Antibody variants against a DUF2835 domain-containing protein

The target is a DUF2835 domain-containing protein from Gammaproteobacteria: MTQRTSRFSVSLSYDEAKVFYTGSKNRVQVTALDGRSINLPWSALQPFFSTSGVQGRFVITYDGEGKLLSLVRDD

The starting antibody Fv, numbered sequentially along each chain, is: VH: QVQLQQWGAGLLKPSETLSLTCAVYGGSLSGFFWSWIRQPPGKGLEWIGEILGGELTNYNPSLKSRVTMSVDTSKNQFSLKVSSVTAADTAVYFCARRRGGEGGLDVWGKGTTVTVSS VL: QSVLTQPPSASGTPGQRVSISCSGSSSNIEAFSVWWYQQLPGTAPKLLIFRTDFRPSGVPDRFSGSKSGTSASLAISGLRSEDEADYYCAAKELSLAAWVFGTGTKVTVL

This is the structural model for those sequences.
């Protein structure tokens, strides 16, 4: 299975992120460090949600069909 | 040091509503996810759901249609209701705190045994 | 519904190393981090490991976690009688947007 790895930053405040939590939106658009646009389901970012919203740099791996294989913090 | 004290009715008949309450001592409700987890007799743990800020809920999809969580900020308490119970809901129910981000369930209540009779 | 699979039991003598496996899938363990909980007999669970390999304050460094692919592992080095307990892994399940627990492993100290 072909897989790709990208890095991106997220800076969603608590108020910005909670619209996804409440179901008003369910997809999050992020921009990779190389400029590519990546569209994620909220369920992928939800584990990182806190009272600070979603903040940080992440490493994403996905297959040729765009299926998420992994998402972890880029520490 | 944060501590959780929980209570509620321990014996229910089928179709009744389970209602449990958890009080938070030594800390504030704000800033944390407040969770319920259950453990059927002799079995493993099952996550029921969590609530943040008294407003943001996330429920186990297998239970979502029957579960309601709420917060009473004036009493520093949070609560679980499970409607239309059956014998399958017999378990020890734990309340717990989860720190956001990638934190885990770092403070737990002692558990409340709930039995659903026939 | 997704569940994380653990061996039902593990045992060792004092001082030995015991490892507990946790088998999941691409939508949970591989996708995200892993948490571990210790449940002593008759008590509530206690957080043992978070973010796969971090220990909360107060957890001895003889407990360690790791993951590779769709599997995770908890290791207990220098096994002590007080380590006799049930151990549960946990992870977030992408397809359900829910936390899932492992089936549990009873560790016995011989």
């Amino acid at each position: 299975m072909t897989q790709r790895t990208s890095r991106f930053s997220v800076s969603l405040s608590y108020d910005e992120a909670k619209v996804f939590y409440t179901g008003s939106k369910n997809r999050v658009q992020v921009t990779a460090l190389d400029g590519r646009s990546i569209n994620l389901p909220w369920s992928a970012l939800q584990p990182f949600f806190s009272t600070s919203g979603v903040q940080g740099r992440f490493v994403i791996t996905y297959d040729g069909e765009g299926k998420l294989l992994s998402l972890v913090r880029d520490d | 040091q944060v501590q959780l004290q929980q209570w509620g009715a321990g014996l229910l008949k089928p179709s009744e509503t389970l209602s449990l309450t958890c009080a938070v001592y030594g800390g504030s409700l704000s800033g944390f996810f407040w969770s319920w987890i259950r453990q059927p007799p002799g079995k493993g743990l099952e996550w029921i759901g969590e609530i943040l800020g008294g407003e943001l809920t996330n429920y186990n999809p297998s239970l979502k249609s029957r579960v309601t969580m709420s917060v009473d900020t004036s009493k520093n308490q949070f609560s679980l209701k499970v409607s239309s119970v059956t014998a399958a809901d017999t378990a020890v129910y734990f309340c717990a705190r989860r720190r956001g981000g990638e934190g885990g369930l770092d403070v737990w209540g002692k558990g409340t045994t709930v039995t659903v009779s026939s | 519904q997704s569940v994380l699979t653990q061996p039902p039991s593990a045992s060792g003598t004092p001082g030995q190393r015991v490892s507990i496996s946790c088998s999941g899938s691409s939508s949970n363990i591989e996708a995200f981090s892993v948490w571990w909980y210790q449940q002593l007999p008759g008590t509530a669970p206690k957080l043992l490991i978070f973010r796969t390999d971090f220990r909360p304050s107060g957890v001895p460094d003889r407990f360690s976690g790791s993951k590779s692919g769709t599997s995770a592992s908890l290791a207990i080095s220098g096994l002590r009688s007080e380590d006799e307990a049930d151990y549960y892994c946990a992870a977030k399940e992408l397809s359900l947007a829910a936390w899932v627990f492992g089936t549990g492993t009873k560790v016995t100290v011989l």

All structures and binding outcomes here are computed predictions, not measurements.

1. What happens to binding in the light-chain R51Q mutant? It likely drops sharply, so the starting design remains the parent, the best design so far. Arg51 in CDR-L2 forms a salt bridge with target Asp75, which neutral glutamine cannot reproduce. The mutant cannot be placed reliably on the target, however, so whether the lost charge explains the drop is uncertain.

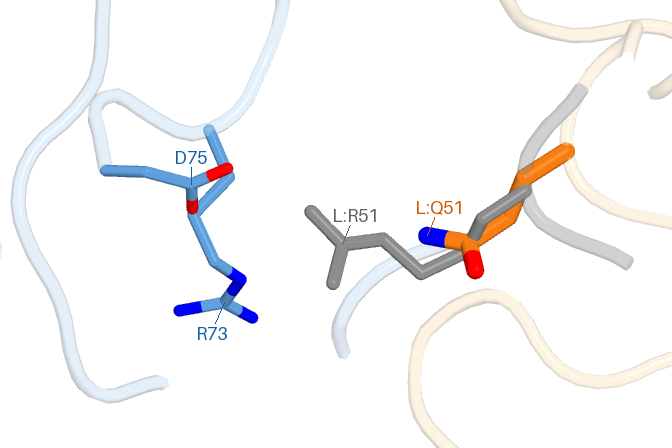
Light-chain R51Q, with the old side chain in gray, the new in orange, and target Arg73 and Asp75 in blue. Here and below, any dashes link polar atoms that lie close in one sampled model; the discussion ignores those that don't recur across predictions.

2. Does light-chain E30G make a better or a worse binder? A better one, by prediction, and it becomes the parent. Glutamate and glycine alike only graze target Leu69 and Ser70 from CDR-L1, while heavy-chain Glu55 loses its hydrogen bond to target Tyr14. These contacts do not explain the gain.

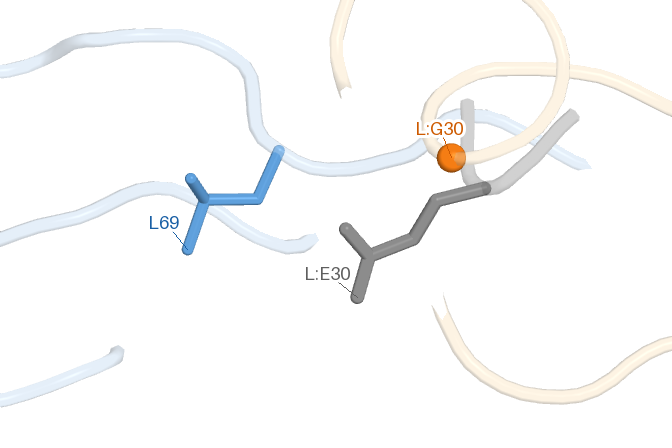
Light-chain E30G beside target Leu69.

3. Which binds more strongly, light-chain F54K or the parent? The mutant is predicted to, and it is carried forward. Neither residue at this CDR-L2 position keeps a steady contact with the target. Lysine may suit a solvent-facing site or improve the overall charge balance, but no direct contact accounts for the result.

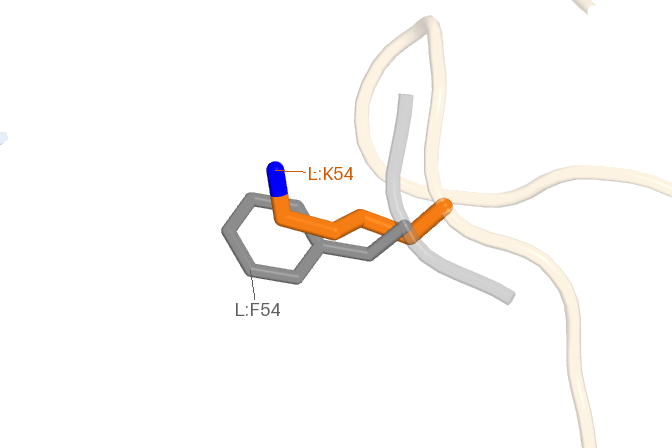
Light-chain F54K, with no target residue near enough to draw.

4. Does heavy-chain L52F enhance affinity over the parent? No, predicted affinity is diminished, and leucine stays. Leu52 in CDR-H2 rests against target Tyr14 and Phe49. Phenylalanine keeps both and reaches Thr51, while heavy-chain Phe33 and Asn58 pick up target Tyr21. More contact need not mean a better fit: the larger ring may crowd this aromatic patch.

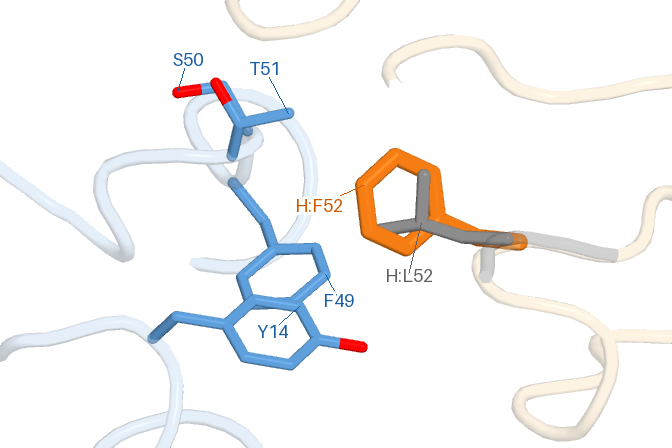
Heavy-chain L52F among target Tyr14, Phe49, Ser50 and Thr51.

5. What happens to binding with heavy-chain G101L? It likely falls steeply, and the parent stands. Gly101 in CDR-H3 makes a backbone-to-backbone hydrogen bond with target Phe49, whereas the mutant has no dependable modelled position on the target. Such a close approach may leave no room for leucine, or may need a loop shape that glycine adopts more easily.

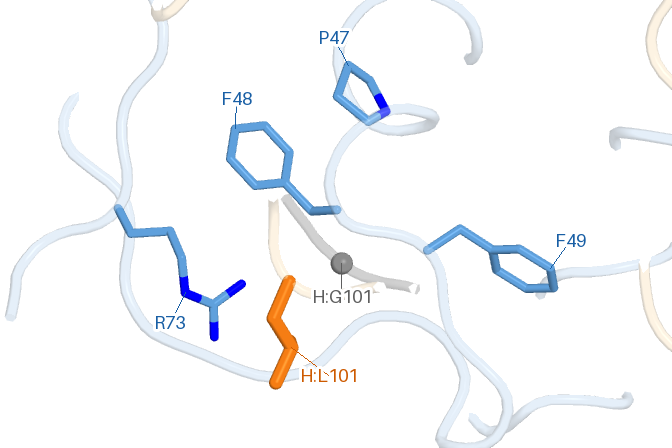
Heavy-chain G101L near target Pro47, Phe48, Phe49 and Arg73.

6. Would you expect heavy-chain G31D to bind better or worse? Neither; predicted binding is comparable, and glycine is retained. Gly31 in CDR-H1 only brushes target Thr51, while aspartate leans against it and adds a hydrogen bond. That bond may merely repay the cost of drawing polar groups away from water.

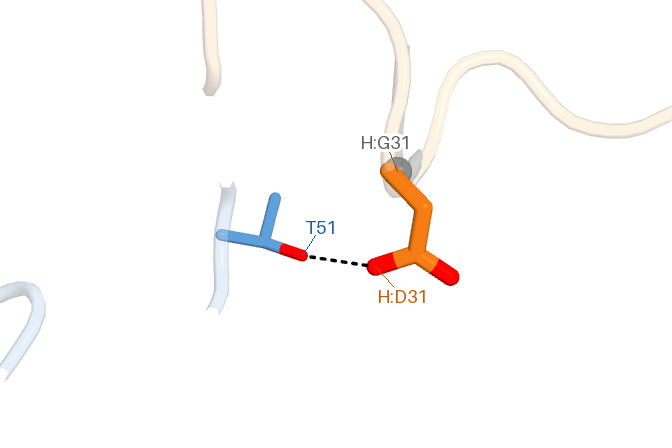
Heavy-chain G31D beside target Thr51.

7. How does light-chain F32L rank against the parent? The parent is predicted to bind more strongly, and it is kept. Phe32 in CDR-L1 lies against target Ala44 and Pro47, but leucine only skims these and Leu71. Light-chain Lys92 and Trp99 gain packing with target Gln46 and Pro47, respectively, yet light-chain Leu94 leaves target Leu68 and heavy-chain Gly101 loses its backbone bond to target Phe49. The ring may therefore help seat both chains.

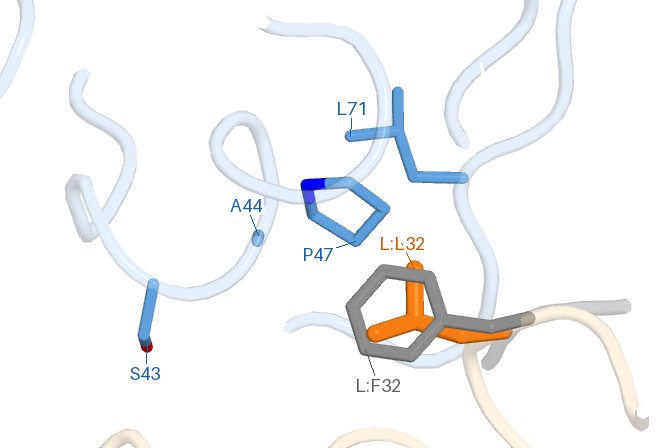
Light-chain F32L facing target Ser43, Ala44, Pro47 and Leu71.

8. Does light-chain G30Y show higher affinity than the parent? No, the prediction is comparable, so glycine stays. Tyrosine packs against target Leu69 and Ser70, which glycine hardly reaches, and hydrogen-bonds to target Gln3. Since such different residues fare alike, the earlier gain here may reflect removing glutamate more than introducing glycine.

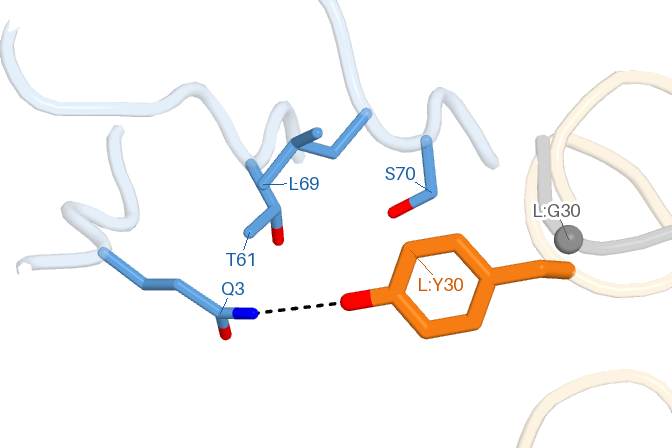
Light-chain G30Y with target Gln3, Thr61, Leu69 and Ser70.

9. What becomes of binding in the light-chain A31G mutant? It likely goes far down, and alanine is kept. Both residues make the same backbone hydrogen bond from CDR-L1 to Leu71 in a target strand, so the contacts offer no explanation. Perhaps glycine, next to Gly30, leaves the loop too flexible to hold its binding shape.

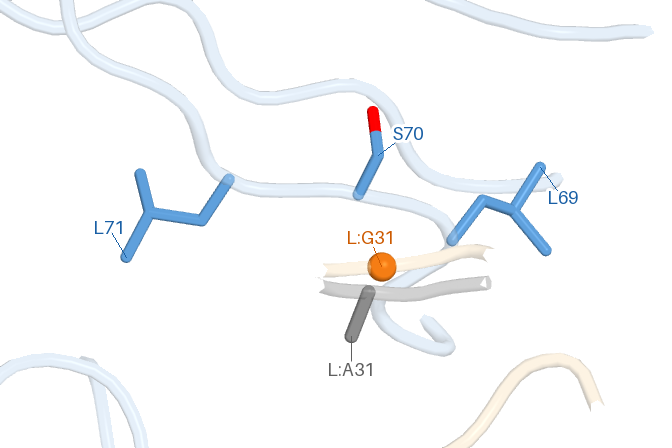
Light-chain A31G alongside target Leu69, Ser70 and Leu71.

10. Is light-chain A31M a better or a worse binder? Neither, by prediction, and the parent is unchanged. Methionine preserves the backbone bond to target Leu71 and adds packing along Leu68, Leu69 and Ser70, while light-chain Leu94 loses touch with target Leu68. Having a side chain to restrain the backbone may matter more here than its size.

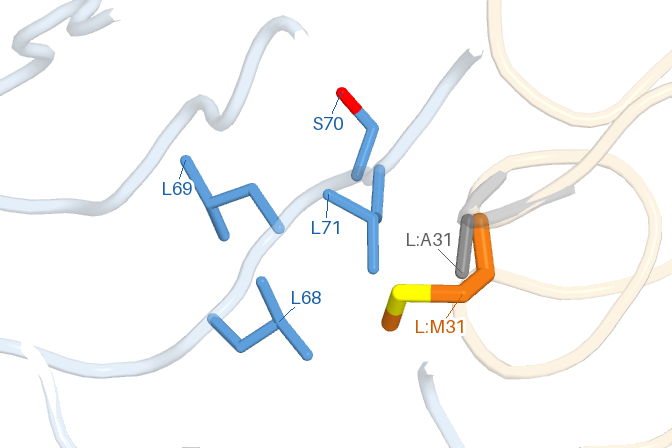
Light-chain A31M alongside target Leu68, Leu69, Ser70 and Leu71.

11. Which holds the target more tightly, light-chain K92W or the parent? The mutant is predicted to be far stronger, and it becomes the parent. Lys92 in CDR-L3 hydrogen-bonds to target Gln46 and touches Pro47. Tryptophan packs against both and hydrogen-bonds to the backbone of target Ser43. Light-chain Trp99 also meets target Pro47, although light-chain Leu94 loses target Leu68. The indole probably suits this helical surface by combining a broad face with a hydrogen-bond donor.

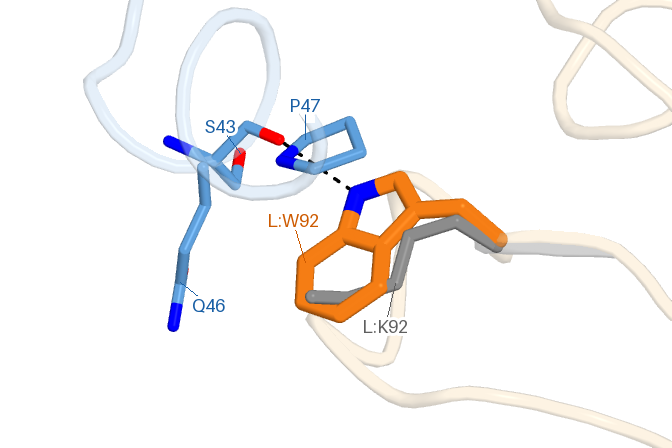
Light-chain K92W with target Ser43, Gln46 and Pro47.

12. Is affinity enhanced by heavy-chain E55I? No, it is computed to be comparable, and glutamate remains. Glu55 in CDR-H2 forms a salt bridge with target Lys18, which isoleucine merely grazes. The charge pair seems to contribute little, perhaps because water competes for both partners.

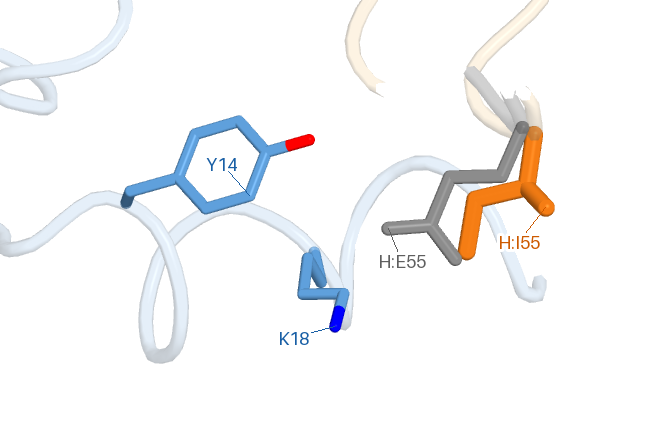
Heavy-chain E55I near target Tyr14 and Lys18.

13. What does light-chain R51I do to binding? It likely leaves it about the same, and arginine stays. The salt bridge to target Asp75 disappears, and isoleucine finds no lasting contact. The bridge thus looks dispensable in this parent, despite the steep predicted loss with glutamine. Either the intervening replacements or the side chains themselves could explain the difference.

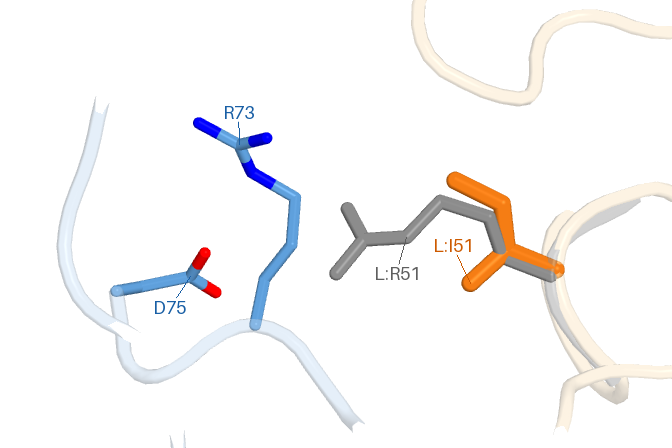
Light-chain R51I near target Arg73 and Asp75.

14. Does heavy-chain L56I improve or weaken the binder? Neither; modelled binding is comparable, and leucine is retained. From CDR-H2, both residues nestle against target Tyr14, Lys18, Tyr21 and Phe49. This largely aromatic patch appears to accept either branching pattern when hydrophobic bulk is preserved.

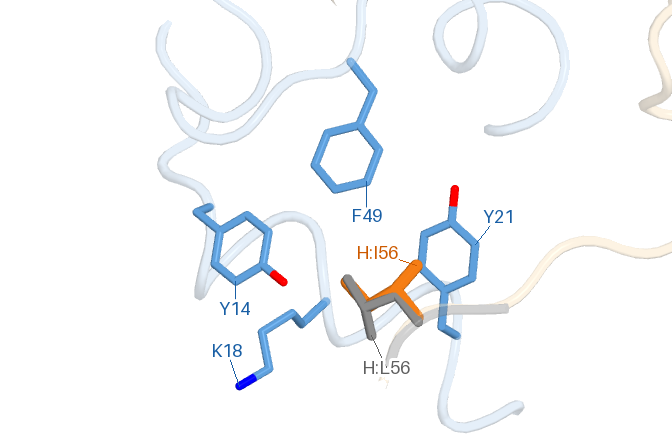
Heavy-chain L56I among target Tyr14, Lys18, Tyr21 and Phe49.

15. Between heavy-chain G31H and the parent, which binds more strongly? They look equivalent in the prediction, so the parent stands. Histidine turns glycine's glancing contact with target Thr51 into a hydrogen bond. As with aspartate, bonding to this loop residue seems to bring little net benefit.

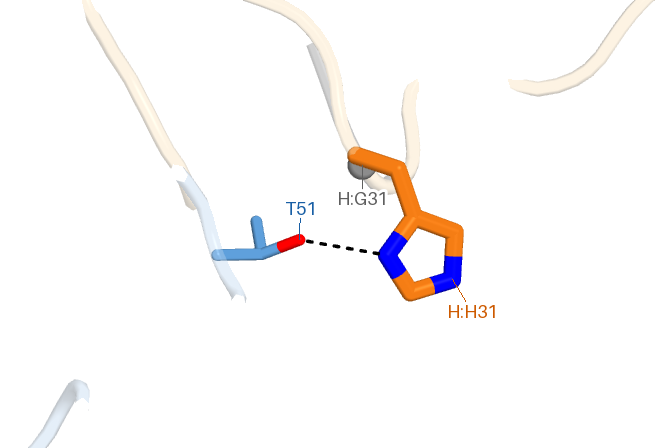
Heavy-chain G31H beside target Thr51.

16. Does the heavy-chain L56S mutant gain affinity over the parent? No, predicted affinity falls, and leucine stays. Serine keeps contact with target Tyr21 but gives up Tyr14, Lys18 and Phe49. Nearby, heavy-chain Phe33 packs against target Tyr21, heavy-chain Glu50 hydrogen-bonds to it, and heavy-chain Glu55 settles against target Lys18. These additions apparently cannot replace the nonpolar cover that leucine or isoleucine supplies.

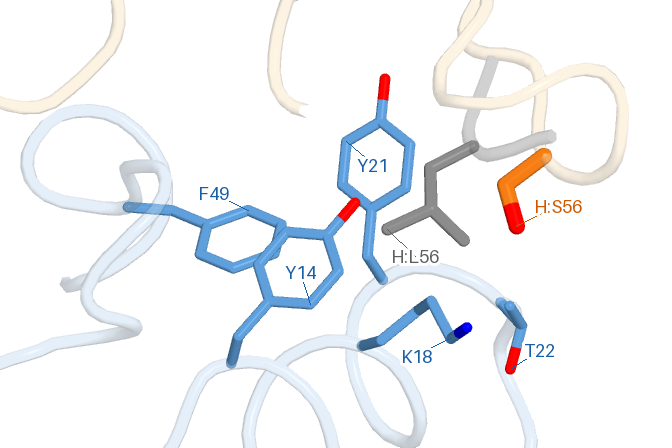
Heavy-chain L56S among target Tyr14, Lys18, Tyr21, Thr22 and Phe49.

The best design carries light-chain E30G, F54K and K92W and is predicted to bind far better than the start: VH: QVQLQQWGAGLLKPSETLSLTCAVYGGSLSGFFWSWIRQPPGKGLEWIGEILGGELTNYNPSLKSRVTMSVDTSKNQFSLKVSSVTAADTAVYFCARRRGGEGGLDVWGKGTTVTVSS VL: QSVLTQPPSASGTPGQRVSISCSGSSSNIGAFSVWWYQQLPGTAPKLLIFRTDKRPSGVPDRFSGSKSGTSASLAISGLRSEDEADYYCAAWELSLAAWVFGTGTKVTVL

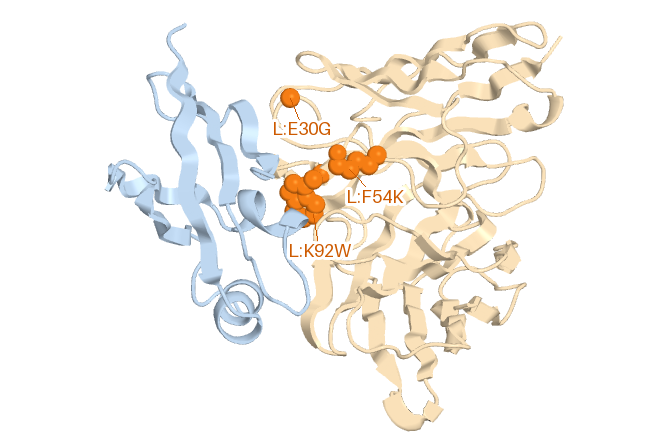
The final complex, with the target in pale blue, the binder in pale orange and the side chains that differ from the start as orange spheres.

What, then, does this target want from a binder? The predictions favor aromatic side chains against its helical stretch around Pro47: tryptophan at light-chain 92 and phenylalanine at light-chain 32, with light-chain Leu94 and Trp99 alongside. Against target Tyr14 and Phe49, they favor medium-sized hydrophobic residues, namely leucine at heavy-chain 52 and leucine or isoleucine at heavy-chain 56. For the backbone bonds to target Phe49 and Leu71, they favor glycine at heavy-chain 101 and alanine or methionine at light-chain 31. Away from the core, they prefer glycine or tyrosine at light-chain 30 and lysine at light-chain 54.

Extra hydrogen bonds to target Thr51 and the salt bridge to target Lys18 make little predicted difference, while arginine remains the cautious choice at light-chain 51. The replacements the predictions disfavor are phenylalanine at 52, serine at 56 and leucine at 101 in the heavy chain, and glycine at 31, leucine at 32 and glutamine at 51 in the light chain.